Designing a minibinder for a bacterial RimJ/RimL family N-acetyltransferase

Target sequence: MIIETERLILRQFTIDDLKALAPILADREVMRFSLNGPYSREKTEQFIRRCLDNYLKRGTGLLALIHKGDDKLIGYCGIVIQEIDGEELPEVGYRLDPSYWGRGLATEAAAAAADYGFYNLGFPCLISIIEEENTASIRVAEKNGFVYGKDAVFMGQVPVRIYSKRLKEPAR

Starting binder, 64 residues: MRLIALDARIVRRDGRDMFVHNGIKIELEVLSIEEIDGILYRRARLGKQIIYSDIKEKRAYRPE

Co-folded model of the target and the binder:
């Protein structure tokens, strides 16, 4: 399964993506709002294997994010099922190599993930889970039509905002 | 059967059939050609969804 935008390709991970993904997830600024901080190479391999398992068992997951112009893996983007206040909800999640920030690529990737969730996976509503201080991620969510819904505690530890978007369809 | 129009099209590019919405392209699989109320449609699988596209205008529709 391939998803393509103007500048990006989203595809499922393979284990061969570890070499390119590992330095991205080891970066402190990329992982600034991560619960557990930067990843070792071993933890990045575990992340990819969890993605592979989710594709097989759940049909959902985080996808490899490829920059078309540079032919380079620059991060991940996709749908992950999260528990918020006892309810399982589909979250749009992403992380990008810092050298690709400031170009509108996160917004472009998140839009593709939203279409993936709405049209491919059939979810009527998607969320973004965002710490208040992560103003860049809030802006990405807002540019994609997500709206603030409520505050919550993520994984029993982290105060977050829940932004949501519901599929809207044109008149016939 | 009632069909709801989507702001999208199904097109063929480089030997692949693609669902296209606001410049975002998602690969799909065309399954059959079906006639609904005198109009021919491509019936396609887009992941977990079934989508229709009229043959001439290529506009995408979902079943209600």
């Amino acid at each position: 399964m391939i998803i393509e935008t103007e500048r990006l390709i989203l595809r499922q991970f393979t284990i061969d993506d570890l070499k390119a993904l590992a330095p991205i997830l080891a970066d402190r600024e990329v992982m600034r709002f991560s619960l557990n901080g930067p990843y070792s190479r071993e933890k990045t391999e575990q992340f990819i294997r969890r993605c592979l398992d989710n594709y097989l068992k759940r049909g959902t997951g985080l996808l490899a994010l490829i920059h078309k112009g540079d032919d380079k893996l620059i991060g991940y983007c996709g749908i992950v099922i999260q528990e918020i206040d006892g309810e399982e909800l589909p979250e749009v999640g992403y992380r990008l190599d810092p050298s690709y920030w400031g170009r509108g690529l996160a917004t472009e990737a998140a839009a593709a993930a939203a279409d993936y969730g709405f049209y491919n996976l059939g979810f009527p509503c998607l969320i973004s889970i965002i710490e208040e201080e992560n103003t860049a991620s809030i802006r990405v969510a807002e540019k994609n039509g997500f709206v603030y819904g409520k505050d919550a505690v993520f994984m029993g530890q982290v105060p977050v905002r829940i932004y949501s978007k519901r599929l809207k369809e044109p008149a016939r | 059967m009632r069909l709801i129009a989507l702001d999208a099209r199904i097109v063929r590019r480089d030997g692949r059939d693609m669902f296209v919405h606001n410049g975002i392209k998602i690969e799909l699989e065309v399954l059959s050609i079906e006639e609904i109320d005198g109009i021919l449609y491509r019936r396609a699988r887009l992941g977990k969804q079934i989508i229709y596209s009229d043959i001439k205008e290529k506009r995408a529709y979902r079943p209600e």

The site combines the target's first strand (Ile2 to Glu4) with a helical face running from Ala111 to Leu121. Binder residues Lys25 and Glu27 pair with that strand through backbone hydrogen bonds, while Phe19, His21, Ile24, Ile26 and Leu46 lie against the helix. At the edge, binder Arg62 forms a salt bridge with target Glu169.

All structures and binding effects here are computed predictions, not experimental measurements. Every swap is in the binder, and each mutant is compared with the parent sequence, meaning the best design so far.

1. If only improvements are worth keeping, does Phe19→Tyr + Leu46→Met qualify? It does not; predicted binding falls sharply. Both original residues pack against target Tyr119, and the mutant has no reliable bound structure. An added hydroxyl or a more flexible chain may disturb this hydrophobic contact, but their effects cannot be separated.

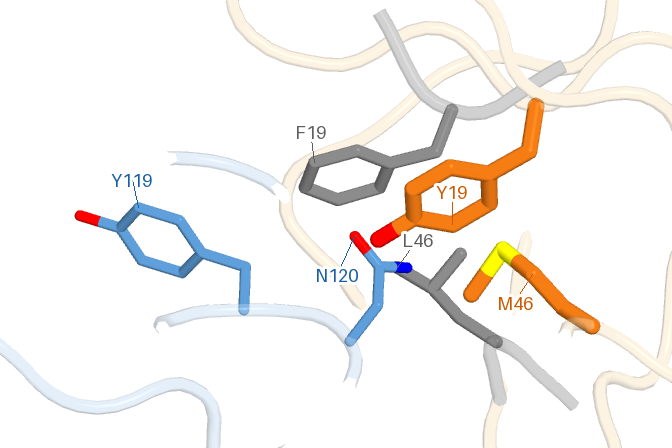
Leu46→Met and Phe19→Tyr near target Tyr119 and Asn120, with old side chains gray, new ones orange and target residues blue. Throughout, dashed lines are the polar contacts of just the one model drawn; only those that persist from model to model count as bonds in the text.

2. Does Arg9→Gln + Met18→Trp leave binding intact? Yes, and it improves predicted binding. Neither old residue holds a steady target contact, nor does Gln9. Trp18, however, rests against target Ile2, and binder Lys25 gains packing and a salt bridge with target Glu4. The broad indole plausibly covers hydrophobic surface that methionine misses. Both swaps are carried forward.

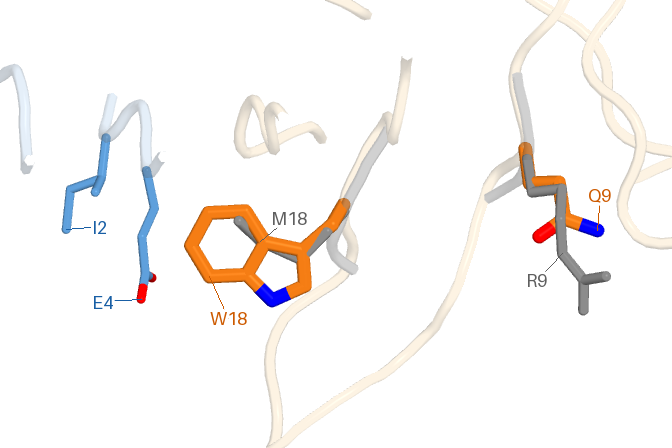
Met18→Trp and Arg9→Gln, shown with target Ile2 and Glu4.

3. Does Phe19→Tyr + His21→Arg + Glu57→Asn gain or lose affinity? It loses a great deal of predicted affinity, and no dependable complex emerges. In the parent sequence, His21 hydrogen-bonds to target Asp115 and, like Phe19, packs against target Tyr119; Glu57 has no steady partner. Arginine complements aspartate in charge but may be too long here. Tyr19 is also a suspect.

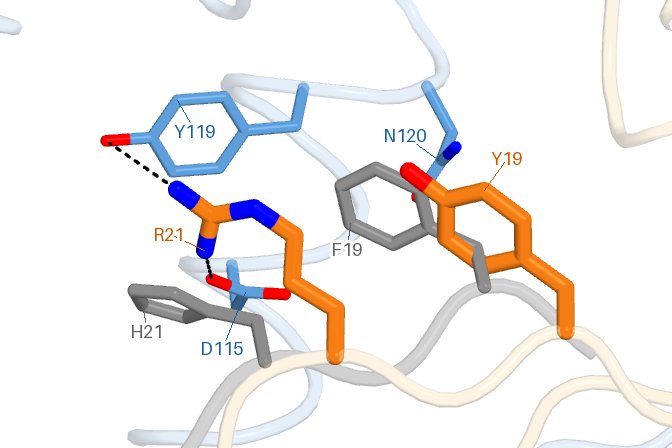
His21→Arg and Phe19→Tyr beside target Asp115, Tyr119 and Asn120.

4. Does Leu46→Phe + Lys56→Glu bind less or more avidly than the parent sequence? More avidly, the model predicts. Phe46 touches target Tyr119 and Asn120 as leucine does, perhaps with a better fit from its flat ring, while position 56 stays off the interface. Binder Ile26 now reaches target Tyr116, and binder Gln49 trades contact with target Gly122 for a hydrogen bond to the Asn120 backbone. Binder Lys48 loses its bonds to the backbone of target Arg58 and Asn120. Both swaps are kept.

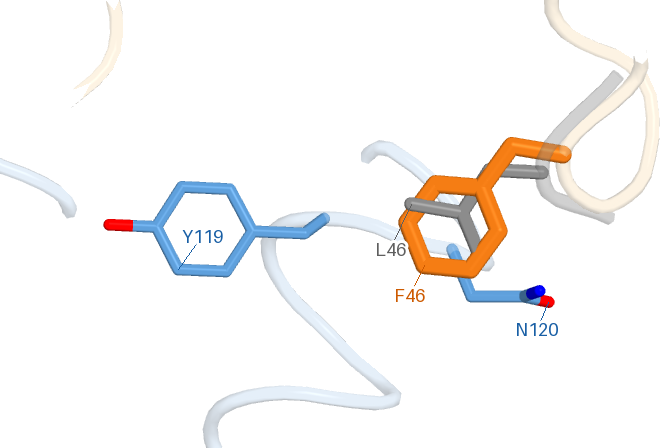
Leu46→Phe against target Tyr119 and Asn120.

5. Does Phe19→Leu + His21→Arg earn a place as an improvement? No; predicted binding drops steeply, with no trustworthy placement on the target. The mutant removes two rings that pack against target Tyr119, along with histidine's hydrogen bond to Asp115. Ring shape may matter more here than hydrophobicity or charge alone.

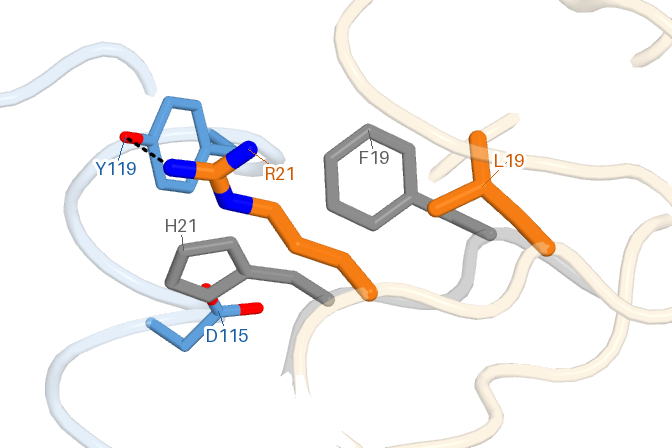
His21→Arg and Phe19→Leu near target Asp115 and Tyr119.

6. Does binding survive Phe19→Ile + Phe46→His? No, it is severely impaired in the prediction, which settles on no clear complex. Both phenylalanines normally contact target Tyr119. Branched isoleucine and smaller, polar histidine probably provide a poorer surface for that tyrosine.

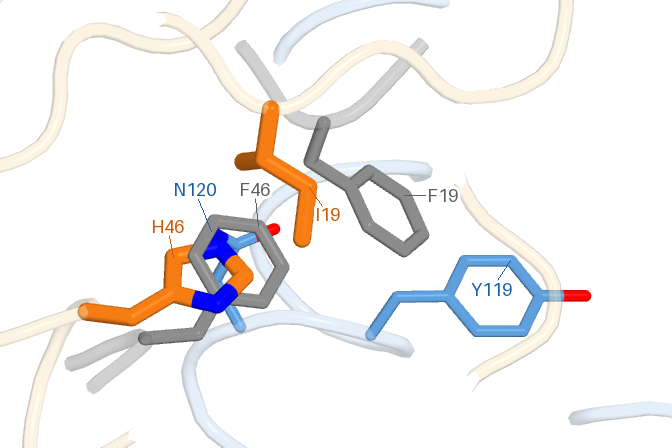
Phe46→His and Phe19→Ile beside target Tyr119 and Asn120.

7. Is affinity gained or lost with His21→Trp + Lys25→Ala? Much is predicted to be lost, and the binder's position becomes uncertain. Tryptophan may crowd the spot where His21 meets target Asp115 and Tyr119. Alanine could still pair through its backbone, but cannot supply lysine's salt bridge to target Glu4.

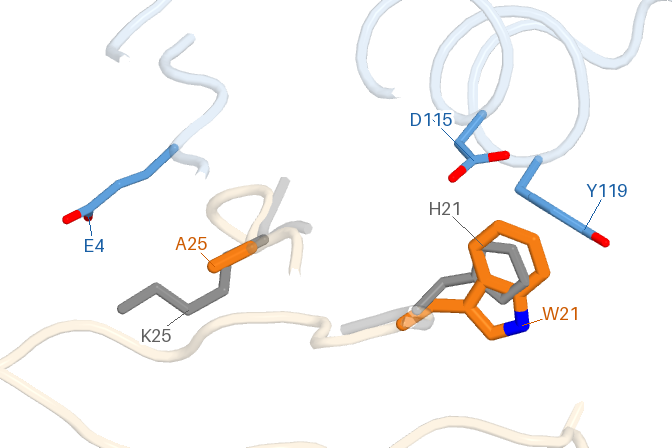
His21→Trp and Lys25→Ala with target Glu4, Asp115 and Tyr119.

8. Does Ile26→Val + Phe46→Ala hold the target less or more tightly? Far less tightly, by prediction. Val26 keeps target Tyr116 but loses Ile3 and Asp115, while Ala46 leaves Tyr119 and only grazes Asn120. Binder Phe19, His21 and Ile24 also lose some packing. New polar contacts from binder Arg13, Asn22 and Lys48 apparently cannot make up for the missing hydrophobic bulk.

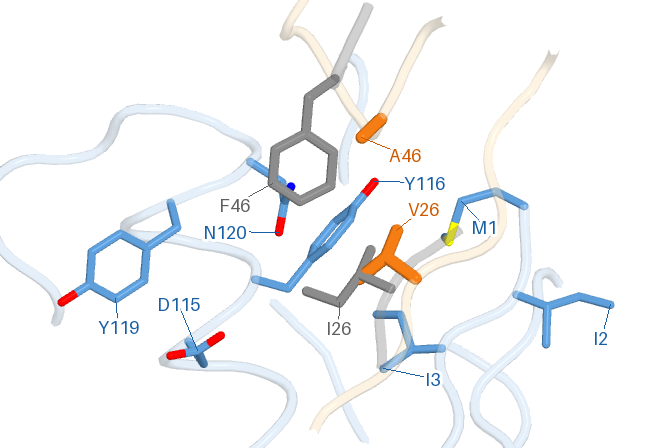
Ile26→Val and Phe46→Ala amid target Ile3, Asp115, Tyr116, Tyr119 and Asn120.

9. With room only for better binders, does Arg16→Met + Lys25→Arg make the cut? It does not; predicted binding is about flat. Arg25 reproduces lysine's backbone pairing, packing and salt bridge with target Glu4, so either long, positive side chain seems to serve. Met16 gives up only a faint touch on target Ile2. The parent sequence stays.

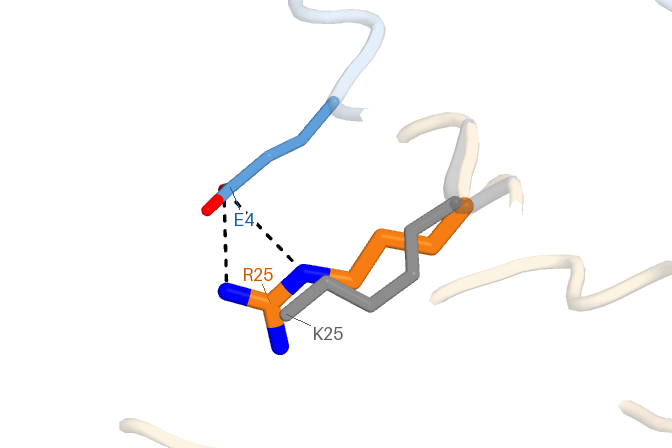
Lys25→Arg next to target Glu4.

10. Does Lys25→Trp + Ile26→Phe + Phe46→Val preserve binding? No, it badly impairs predicted binding, leaving no credible bound structure. Trp25 cannot form the salt bridge to target Glu4. Phe26 may overfill isoleucine's space among target Ile3, Asp115 and Tyr116, and Val46 may be too short for Tyr119. Any of these could contribute.

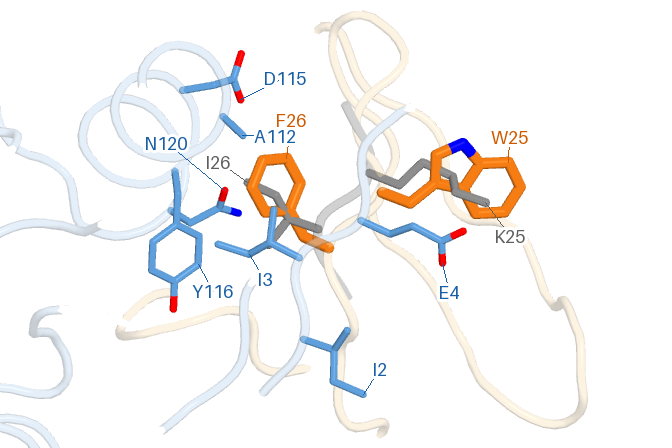
Ile26→Phe and Lys25→Trp near target Ile3, Glu4, Asp115 and Tyr116.

11. Does Ile4→Glu + Ile24→Phe raise or lower affinity? It lowers predicted affinity greatly. Phe24 retains target Ala111 and Ala112 but exchanges Asp115 for Thr5, suggesting that the ring sits differently on the helix. At binder position 4, light contact with target Glu169 and Pro170 gives way to light contact with Lys168. These modest shifts do not fully explain the loss.

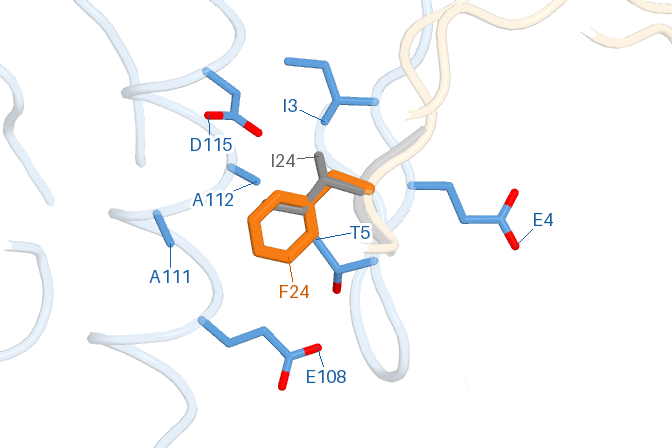
Ile24→Phe among target Thr5, Ala111, Ala112 and Asp115.

12. Is Lys25→Ile + Ile26→Glu a less or more avid binder? It is predicted to be much less avid, with no convincing docked arrangement. Ile25 removes the positive partner of target Glu4. Glu26 puts a negative charge where isoleucine packs against target Ile3, Tyr116 and acidic Asp115, which likely costs both packing and charge compatibility.

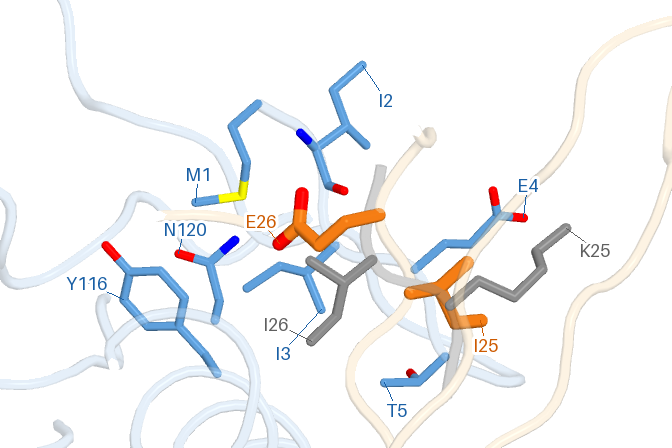
Ile26→Glu and Lys25→Ile laid onto the parent sequence's pose, near target Ile3, Glu4 and Tyr116.

13. Does Leu28→Val + Leu40→Pro + Lys48→Arg count as an improvement? It does; predicted binding goes up. Positions 28 and 40 have no steady target contact before or after. Lys48 only brushes target Asn120, whereas Arg48 skims target Tyr55 through Gly59. Binder Trp18 adds packing against target Glu4, and binder Ile26 loses Tyr116. The contacts offer no clear explanation for the gain. All three swaps join the parent sequence.

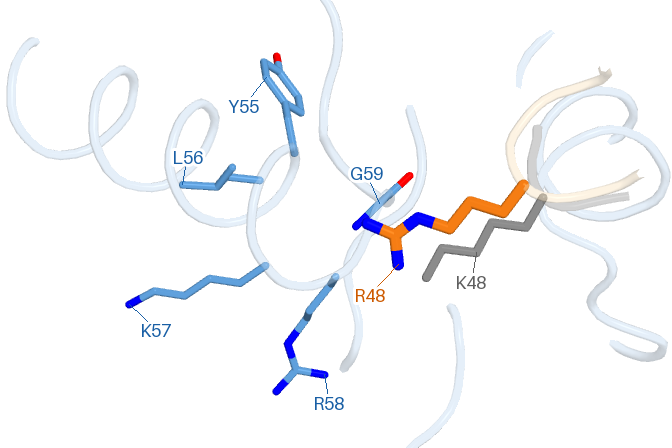
Lys48→Arg alongside target Tyr55 through Gly59.

14. Does Phe46→Leu + Arg48→Lys leave binding unharmed? No, it weakens predicted binding. Leu46 still packs against target Tyr119 and Asn120. Lys48 hydrogen-bonds to the backbone of target Arg58 and Asn120 and contacts Gly59, while binder Gln49 exchanges its Asn120 bond for packing on target Gly122. Extra contacts at one position need not make a better design.

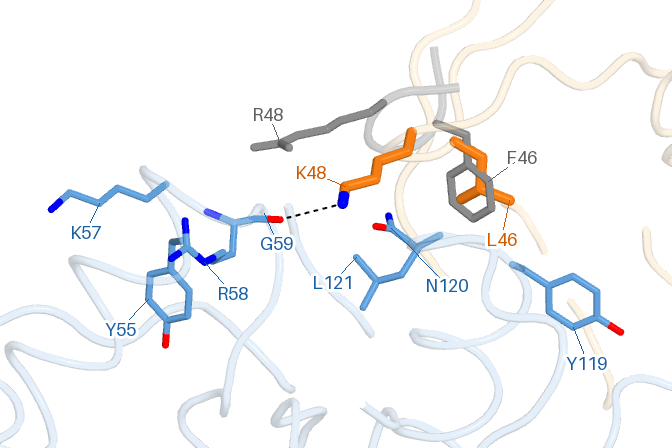
Arg48→Lys and Phe46→Leu with target Arg58, Gly59, Tyr119 and Asn120.

15. Which way does affinity move with Phe46→Leu + Arg62→Glu? Predicted affinity falls a long way. Leu46 keeps the same target partners, but Glu62 loses the salt bridge to target Glu169, and binder Gln49 again loses its bond to target Asn120. Binder Arg2 takes up Glu169, and binder Leu3 and Ala5 gain packing, without rescuing the design. The milder loss in mutant 14, which shares Leu46, suggests that the charge reversal adds harm.

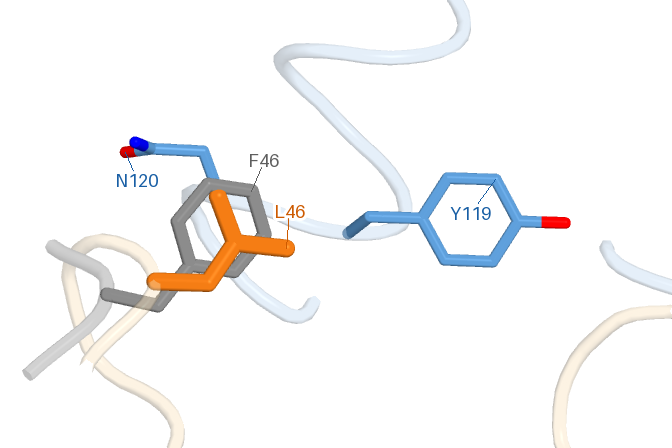
Phe46→Leu beside target Tyr119 and Asn120.

16. Does Ile24→Leu + Glu27→Asn + Phe46→Trp bind less or more avidly? Much less avidly, in a prediction that yields no reliable complex. In the parent sequence, Ile24 fits against target Ala111, Ala112 and Asp115, Glu27 hydrogen-bonds and packs with Ile2, and Phe46 meets Tyr119 and Asn120. Altered branching, a shorter polar chain or an oversized ring could each upset that fit.

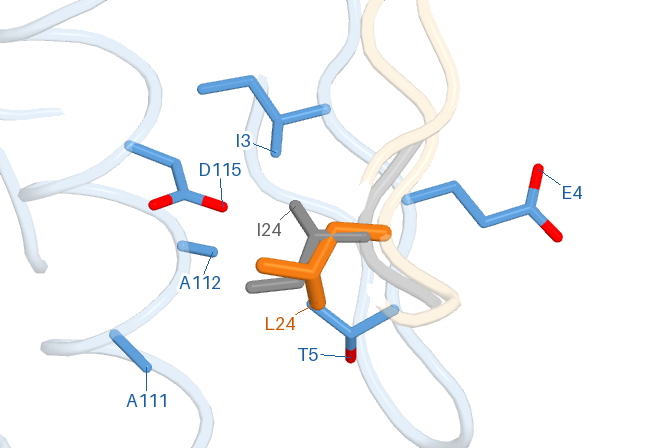
Ile24→Leu near target Ala111, Ala112 and Asp115.

The best design is mutant 13, which carries Arg9→Gln + Met18→Trp + Leu28→Val + Leu40→Pro + Leu46→Phe + Lys48→Arg + Lys56→Glu. It is predicted to bind far better than the starting binder, through a confidently modelled interface.

Final sequence: MRLIALDAQIVRRDGRDWFVHNGIKIEVEVLSIEEIDGIPYRRARFGRQIIYSDIEEKRAYRPE

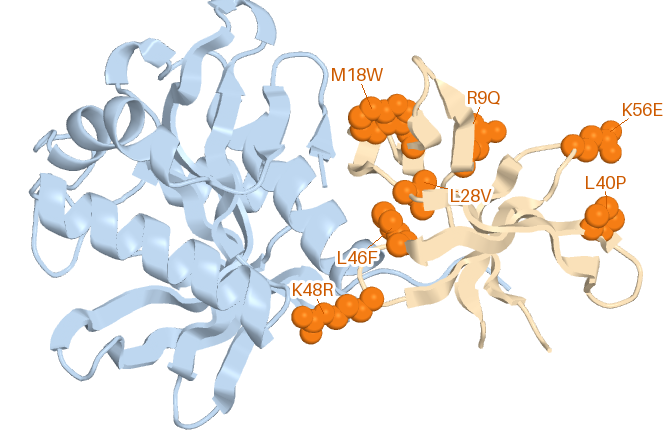
The final complex, with the target pale blue, the binder pale orange and side chains that differ from the start as orange spheres.

What does this target want from a binder? Because swaps come in groups, individual preferences remain inferences. Along the target's first strand, the predictions favor backbone pairing from binder positions 25 and 27, with lysine or arginine at 25 for target Glu4, glutamate at 27, and tryptophan at 18 over target Ile2. On the helix, they favor isoleucines at 24 and 26, a compact hydrogen-bonding histidine at 21 for target Asp115, and phenylalanines at 19 and 46 against target Tyr119. At the edges, the best design has Gln49 bonding to the target backbone, Arg48 in light contact, and positive Arg62 facing target Glu169.

The predictions argue against shrinking, enlarging or adding polarity to these hydrophobic contacts on the helix, against bulkier residues at 21, and against removing the positive charge at 25 or reversing it at 62.